Researcher: The target is large ribosomal subunit protein bL9 from Candidatus Kaiserbacteria: MMKVILLRDVAKLGKRFEILQVADGFALNKLIPQGLAEAGTPENVKKIMARKDKQAIDSSSQLEEFLATCVALKDITITLAVEANEQQHLFKAIKEVDIAKALAEAGHPINADLIKLVEPIKALGLYEINLQLADMTEQVKLEVVKK

The starting nanobody, numbered sequentially along its chain, is: QVQLVESGGGLVQAGDSLRLSCAASGRFFSYFAYGWFRQALGKEREFVAVITRKGGSTYYTDSVKGRFTISRDNAKNTVYLQMNSLKPEDTAVYYCARAVLSPDYPPPYEGEYAYWGQGTQVTVSS

The predicted pose of the binder on its target:
Amino acid sequence: MMKVILLRDVAKLGKRFEILQVADGFALNKLIPQGLAEAGTPENVKKIMARKDKQAIDSSSQLEEFLATCVALKDITITLAVEANEQQHLFKAIKEVDIAKALAEAGHPINADLIKLVEPIKALGLYEINLQLADMTEQVKLEVVKK
Amino acid sequence: QVQLVESGGGLVQAGDSLRLSCAASGRFFSYFAYGWFRQALGKEREFVAVITRKGGSTYYTDSVKGRFTISRDNAKNTVYLQMNSLKPEDTAVYYCARAVLSPDYPPPYEGEYAYWGQGTQVTVSS
């Protein structure tokens, strides 16, 4: 058995950067020669652990930035003025990118990928829009009004 | 950024109790899970307990179940570890850590924590 660090996701074995104990022959004759793993020397293990530590800090920092945005939006309603017919239906549905634009214009830029709509908005009214990053979901109020 | 400061350690006798505190800086205390780890001289740091953000769900390593209780006070940005029926085997430096996520599963590994305190020594004499 020898220790290896995966350089790629390998089906039924492990994920990229996972540290594993495998049979010596499997490591030396397949995984390492094919570029799927490198030897789990103390130096290589130390380097991958430092990389994982930095990734954890970066992920935690991104969550703090997301939460700061959500807190800033907690007690406000974002207004989006659009064209609508006499029955209050929109001529063009509102999608995540339109909401992201409205948020940015209100001083709260956020990636549209973090906005979770079940379906595009097709009518005037007040909506609670889900914002999600990782395991955290927060809501912002959006009022869609007629121009 | 986040800083964690542990306190409440000391020298006690077997059977005694201690309460450790972990004061967290920053504005998002209530949004994260927090854990306690410990490291005895010459050993690897080991998981002790974690408290999640959701209603204070808690998990413990087997050797402390029934003796240790983790809790949190979101108003004071503080995590506690109540340690009862202390044994010499509990002698270690105790570290508080903030999780990257809010885990709902078995004890997290060190790699799931992003910020660590400097630790407080707990010594239990026989």

Modeller: Every structure and binding effect discussed here is a computed prediction, not a measurement.

Researcher: The binder's Phe28, in CDR1, rests against the target's helical Glu64, Leu67 and Ala68. Is binding better after Phe28 to Val, or not?

Modeller: Not. It's predicted to be far worse, with no reliable bound arrangement. Valine is probably too short to cover the helix surface as the ring does.

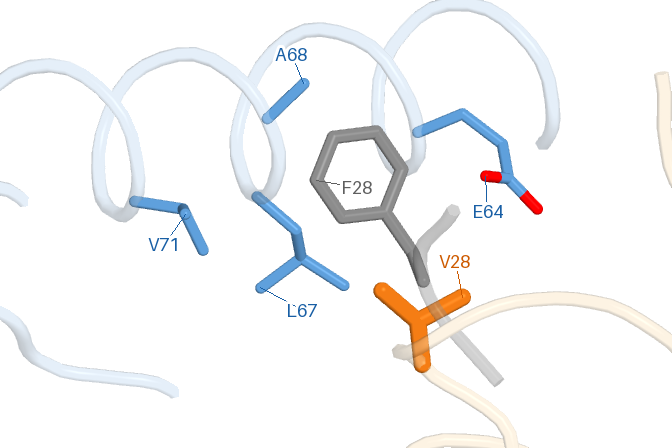
Phe28 to Val, with the old side chain gray, the new one orange, and target Glu64, Leu67, Ala68 and Val71 blue. Only one of the repeated predictions is pictured each time, with dashes for its possible hydrogen bonds; only those that persist from model to model count as bonds in the text.

Researcher: Next come Phe28 to Ile, Tyr31 to Phe, Ser102 to Thr and Tyr115 to Gly. Tyr31 meets target Leu67, while in CDR3 Ser102 grazes Asp135 and Tyr115 grazes Ile57, Ser60 and Ser61. Where does this variant land relative to the running best?

Modeller: Far below it, with no dependable complex predicted. Losing the Phe28 ring again may contribute, but four simultaneous mutations obscure the cause.

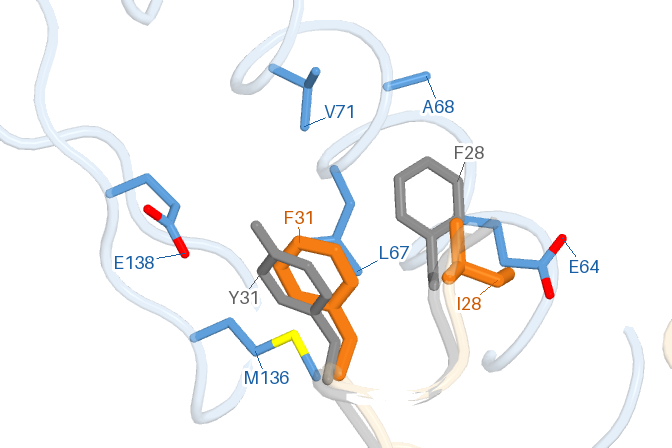
Phe28 to Ile and Tyr31 to Phe, overlaid on the earlier pose near target Glu64, Leu67 and Met136.

Researcher: Binder Leu101 brushes target Leu63 and Ala134, and Tyr113 brushes Ala56. Explain what Leu101 to Phe and Tyr113 to Gln do, together with Tyr31 to Trp and Tyr115 to Asp.

Modeller: They severely impair predicted binding, leaving the nanobody's placement uncertain. Larger rings at 31 and 101 could crowd the interface, though neither is isolated.

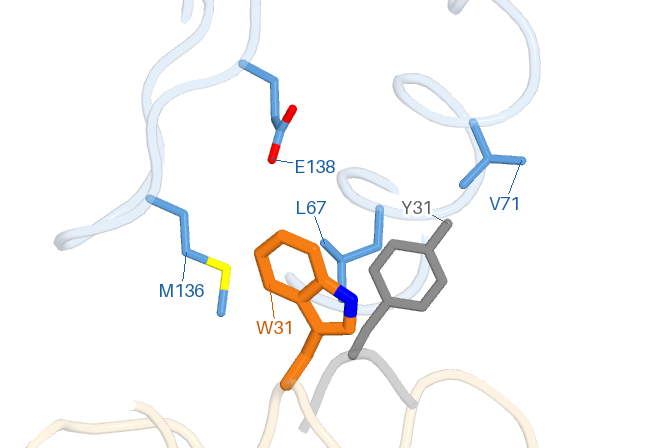
Tyr31 to Trp, beside target Leu67, Val71, Met136 and Glu138.

Researcher: Binder Val100 lies against target Ala56 and Ser59, while Arg53 in CDR2 and Glu110 in CDR3 have no lasting contact. What do Tyr31 to His, Arg53 to Trp, Val100 to Ala and Glu110 to Pro do to binding?

Modeller: They strengthen predicted binding, making this the running best. His31 keeps Leu67, and both it and Trp53 reach target Met136. Ala100 retains only Ala56, Leu101 gains Ser59, and Pro110 makes no steady contact. Phe28 loses Glu64, and binder Asp104 nears the similarly charged Asp135. Rings around methionine's nonpolar side chain plausibly help, but the credit belongs to the group.

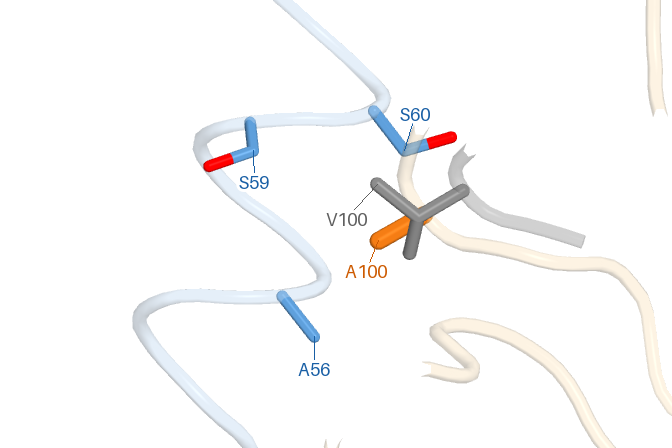
Val100 to Ala, beside target Ala56, Ser59 and Ser60.

Researcher: Binder Pro103 only skims Asp135 in a target loop. Is Pro103 to Val harmful or helpful?

Modeller: Very harmful, apparently, as no convincing complex is predicted. So faint a contact doesn't explain that. Valine's branching next to the backbone may distort CDR3.

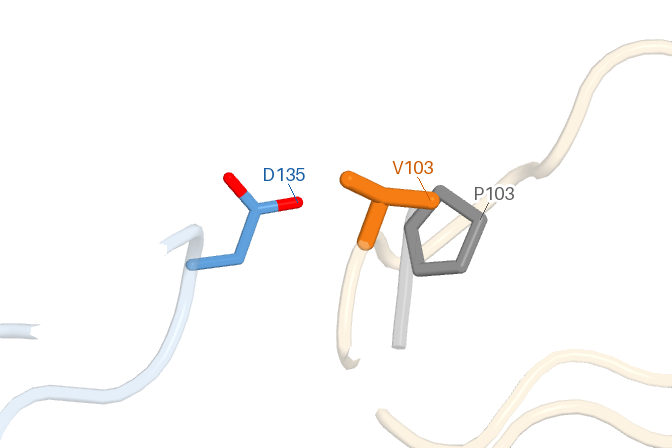
Pro103 to Val, beside target Asp135.

Researcher: Phe32 in CDR1 sits against target Leu63 and Glu64. How would you characterise the impact of Phe32 to Trp on the bound state?

Modeller: Its predicted stability is essentially unaltered, so Phe32 stays. Tryptophan keeps both contacts and adds Ser60, while binder Leu101 gains Leu63. The site seems to accept a larger ring without rewarding it.

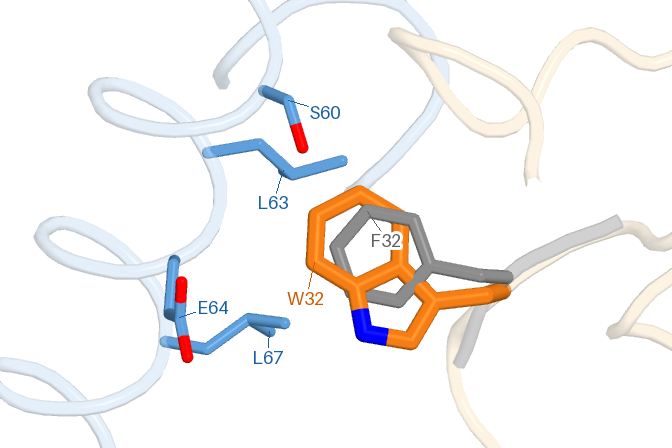
Phe32 to Trp, beside target Ser60, Leu63, Glu64 and Leu67.

Researcher: Binder Trp53 touches target Met136, and Ser102 lightly meets Leu63, Asp135 and Met136. Is binding better after Phe32 to Tyr, Trp53 to Ile, Ser102 to Asp and Pro103 to Leu?

Modeller: No, it's predicted to be much worse, without a trustworthy pose. Asp102 might repel target Asp135, and Ile53 might cover Met136 poorly, but the effects can't be separated.

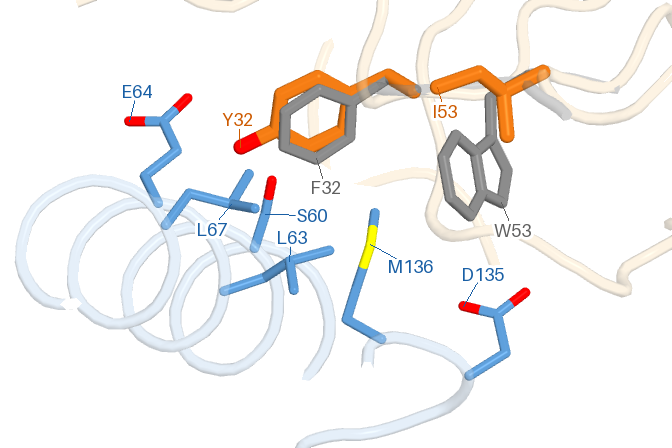
Phe32 to Tyr and Trp53 to Ile, overlaid on the earlier pose near target Leu63, Glu64 and Met136.

Researcher: Now take Ala33 to Ser, Pro103 to Tyr and Pro108 to Leu. Of the old residues, only Pro103 keeps even light contact, with target Asp135. Where does this variant land?

Modeller: Above the running best in the predictions, so all three carry forward. Tyr103 lies against target Ala134 and Asp135. Binder Ser102 forms a backbone-to-backbone hydrogen bond with Asp135, Asp104 also settles against Asp135, and Leu101 gains Leu63. Ser33 and Leu108 have no steady target contact. CDR3 seems better seated on the target loop, though any of the three could be responsible.

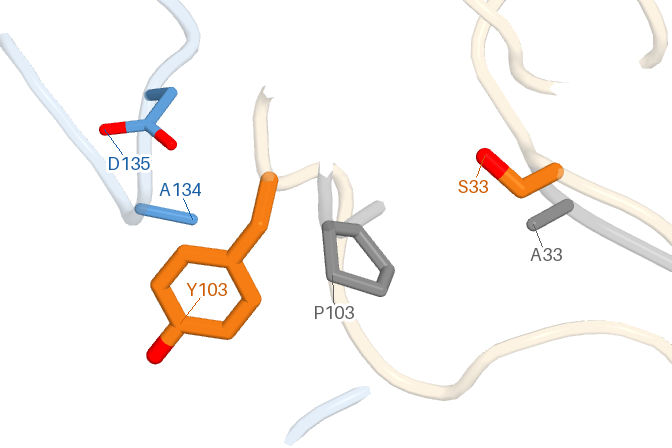
Pro103 to Tyr and Ala33 to Ser, with target Ala134 and Asp135.

Researcher: Binder Ser102 and Asp104 both hydrogen-bond to target Asp135 through backbone atoms. Explain what Ser102 to Val and Asp104 to Glu do, alongside Phe32 to Ser and Tyr115 to Lys.

Modeller: They greatly impair predicted binding, and no clear pose emerges. Ser32 removes the ring from target Leu63 and Glu64, and Val102 could disturb the backbone pairing. Either is a plausible cause.

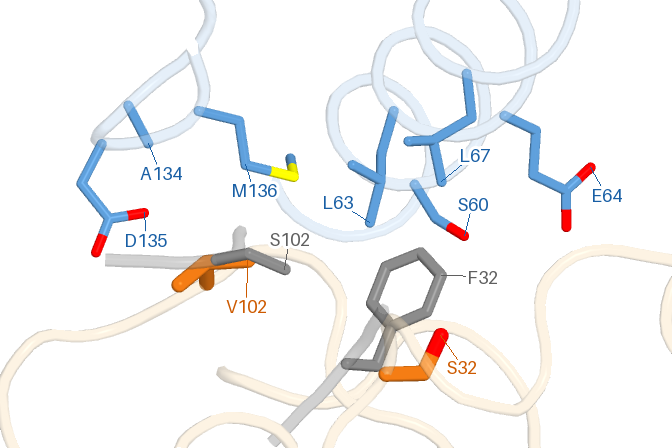
Ser102 to Val and Phe32 to Ser, with target Leu63, Glu64 and Asp135.

Researcher: Binder Ala100 touches target Ala56 and makes a backbone hydrogen bond to Ser60, and Leu101 meets Ser59 and Leu63. What do His31 to Met, Ala100 to Val, Leu101 to Phe and Tyr103 to Phe do?

Modeller: They sharply weaken predicted binding, leaving no credible complex. Added bulk at 100 and 101 may crowd the target helix, though the other two mutations could matter.

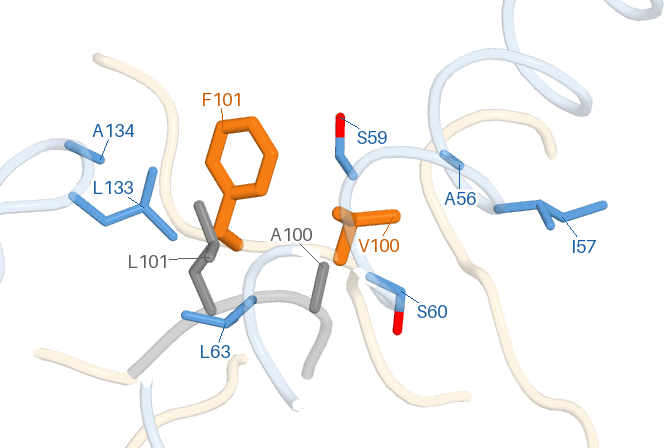
Ala100 to Val and Leu101 to Phe, beside target Ala56, Ser59, Ser60 and Leu63.

Researcher: Is Leu101 to Val alone, at that contact with target Ser59 and Leu63, harmful or helpful?

Modeller: Strongly harmful, apparently: the predicted pose becomes unreliable. Leucine's length and shape probably suit the space between the target's helix and loop, which valine would underfill.

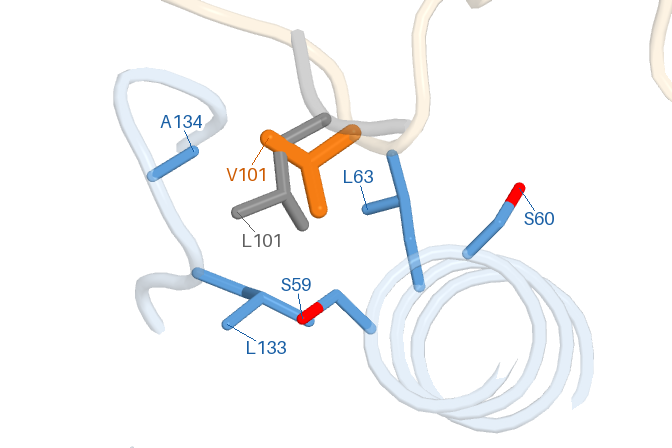
Leu101 to Val, overlaid on the earlier pose near target Ser59, Leu63 and Leu133.

Researcher: Gly111 in CDR3 just reaches target Ala56. How does Gly111 to Phe affect the bound state?

Modeller: It's about as stable in the model, so glycine stays. Phe111 leans on target Lys52, while binder Ala100 loses its hydrogen bond to Ser60. The two may offset each other.

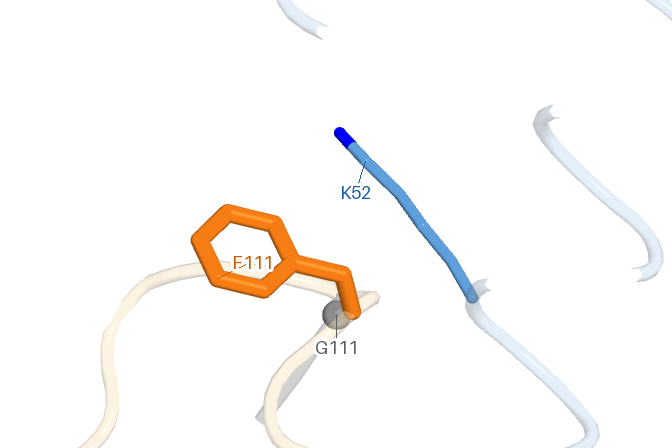
Gly111 to Phe, beside target Lys52.

Researcher: Thr52 in CDR2 has no persistent target contact. Is binding better after Thr52 to Leu, or not?

Modeller: Better, yes, by prediction, and it becomes the running best. Leu52 makes no steady contact either. Binder Leu101 trades target Leu63 for Leu133 on a strand, and Ala100 loses its bond to Ser60. The benefit is presumably indirect, perhaps through repositioning CDR3.

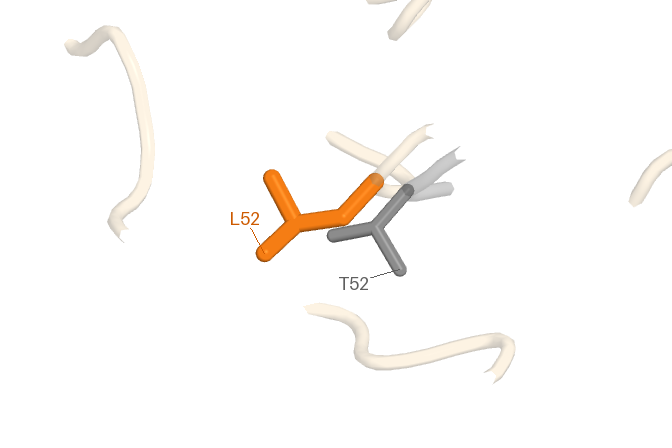
Thr52 to Leu, with no target residue close enough to draw.

Researcher: His31 to Tyr, Ala100 to Val, Tyr103 to Pro and Leu108 to Pro restore starting residues. Currently His31 contacts target Leu67 and Met136, Ala100 contacts Ala56, Tyr103 contacts Ala134 and Asp135, and Leu108 nothing steadily. Where does this land?

Modeller: Far below the running best, as predicted binding goes. Tyr31 keeps both contacts, and Val100 adds Ser59 and a backbone bond to Ser60. But Pro103 only skims Asp135, Ser102 loses its backbone pairing, and Leu101 exchanges Ser59 and Leu133 for Ala134. A looser hold on the target loop is a likely cause, though no mutation is isolated.

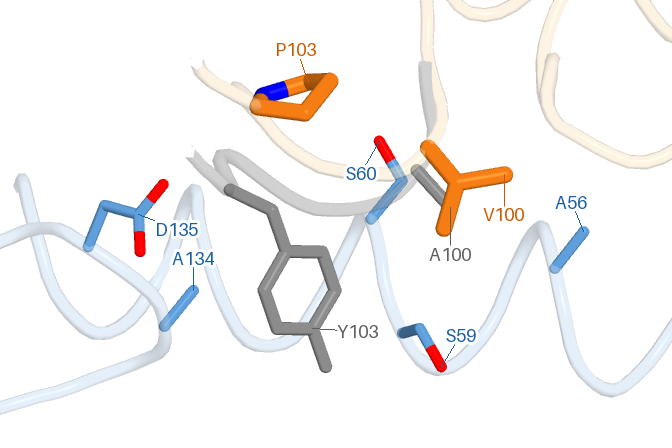
Ala100 to Val and Tyr103 to Pro, with target Ala56, Ser59, Ser60, Ala134 and Asp135.

Researcher: Binder Tyr115 still grazes target Ile57, Ser60 and Ser61. Explain what Tyr115 to Asp does by itself.

Modeller: It impairs predicted binding, so tyrosine stays. Asp115 hydrogen-bonds to Ser60, Ala100 touches Ser60, and binder Gln1 gains a backbone bond to Glu64, but Phe32 loses Glu64. The new polar contacts may not repay the lost aromatic packing.

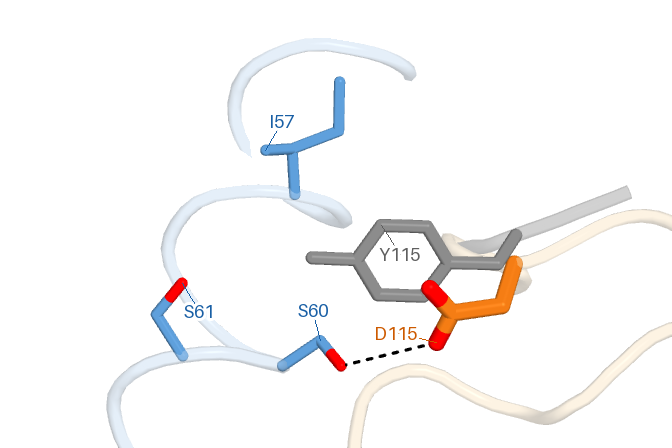
Tyr115 to Asp, beside target Ile57, Ser60 and Ser61.

Researcher: Which design comes out best overall?

Modeller: The Thr52 to Leu variant, which also carries His31, Ser33, Trp53, Ala100, Tyr103, Leu108 and Pro110. It is predicted to bind far better than the start, with moderate confidence in its interface: QVQLVESGGGLVQAGDSLRLSCAASGRFFSHFSYGWFRQALGKEREFVAVILWKGGSTYYTDSVKGRFTISRDNAKNTVYLQMNSLKPEDTAVYYCARAALSYDYPPLYPGEYAYWGQGTQVTVSS

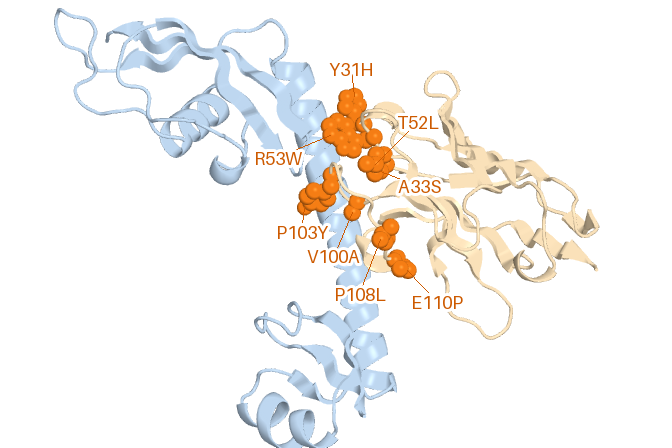
The final complex, with the target pale blue, the binder pale orange and side chains that differ from the start as orange spheres.

Researcher: What does this target want from a binder?

Modeller: The predictions favor gripping both its helix and its loop. Along the helix, that means aromatic rings at binder positions 28 and 32 over target Leu63 to Val71, Arg98 hydrogen-bonding to Ser60 and salt-bridging Glu64, and small alanines at 100 and 114 by Ala56. Leu101 spans target Ser59 and Leu133, with indirect help apparently coming from binder Leu52.

Around the loop, they favor His31 and Trp53 on target Met136, Tyr103 on Ala134 and Asp135, and backbone hydrogen bonds from Ser102 and Asp104 to Asp135, though these choices arise or are varied only in combination. They argue against valine at 28, 101 or 103 and aspartate at 115, and show no clear gain from extra bulk at 32 or 111.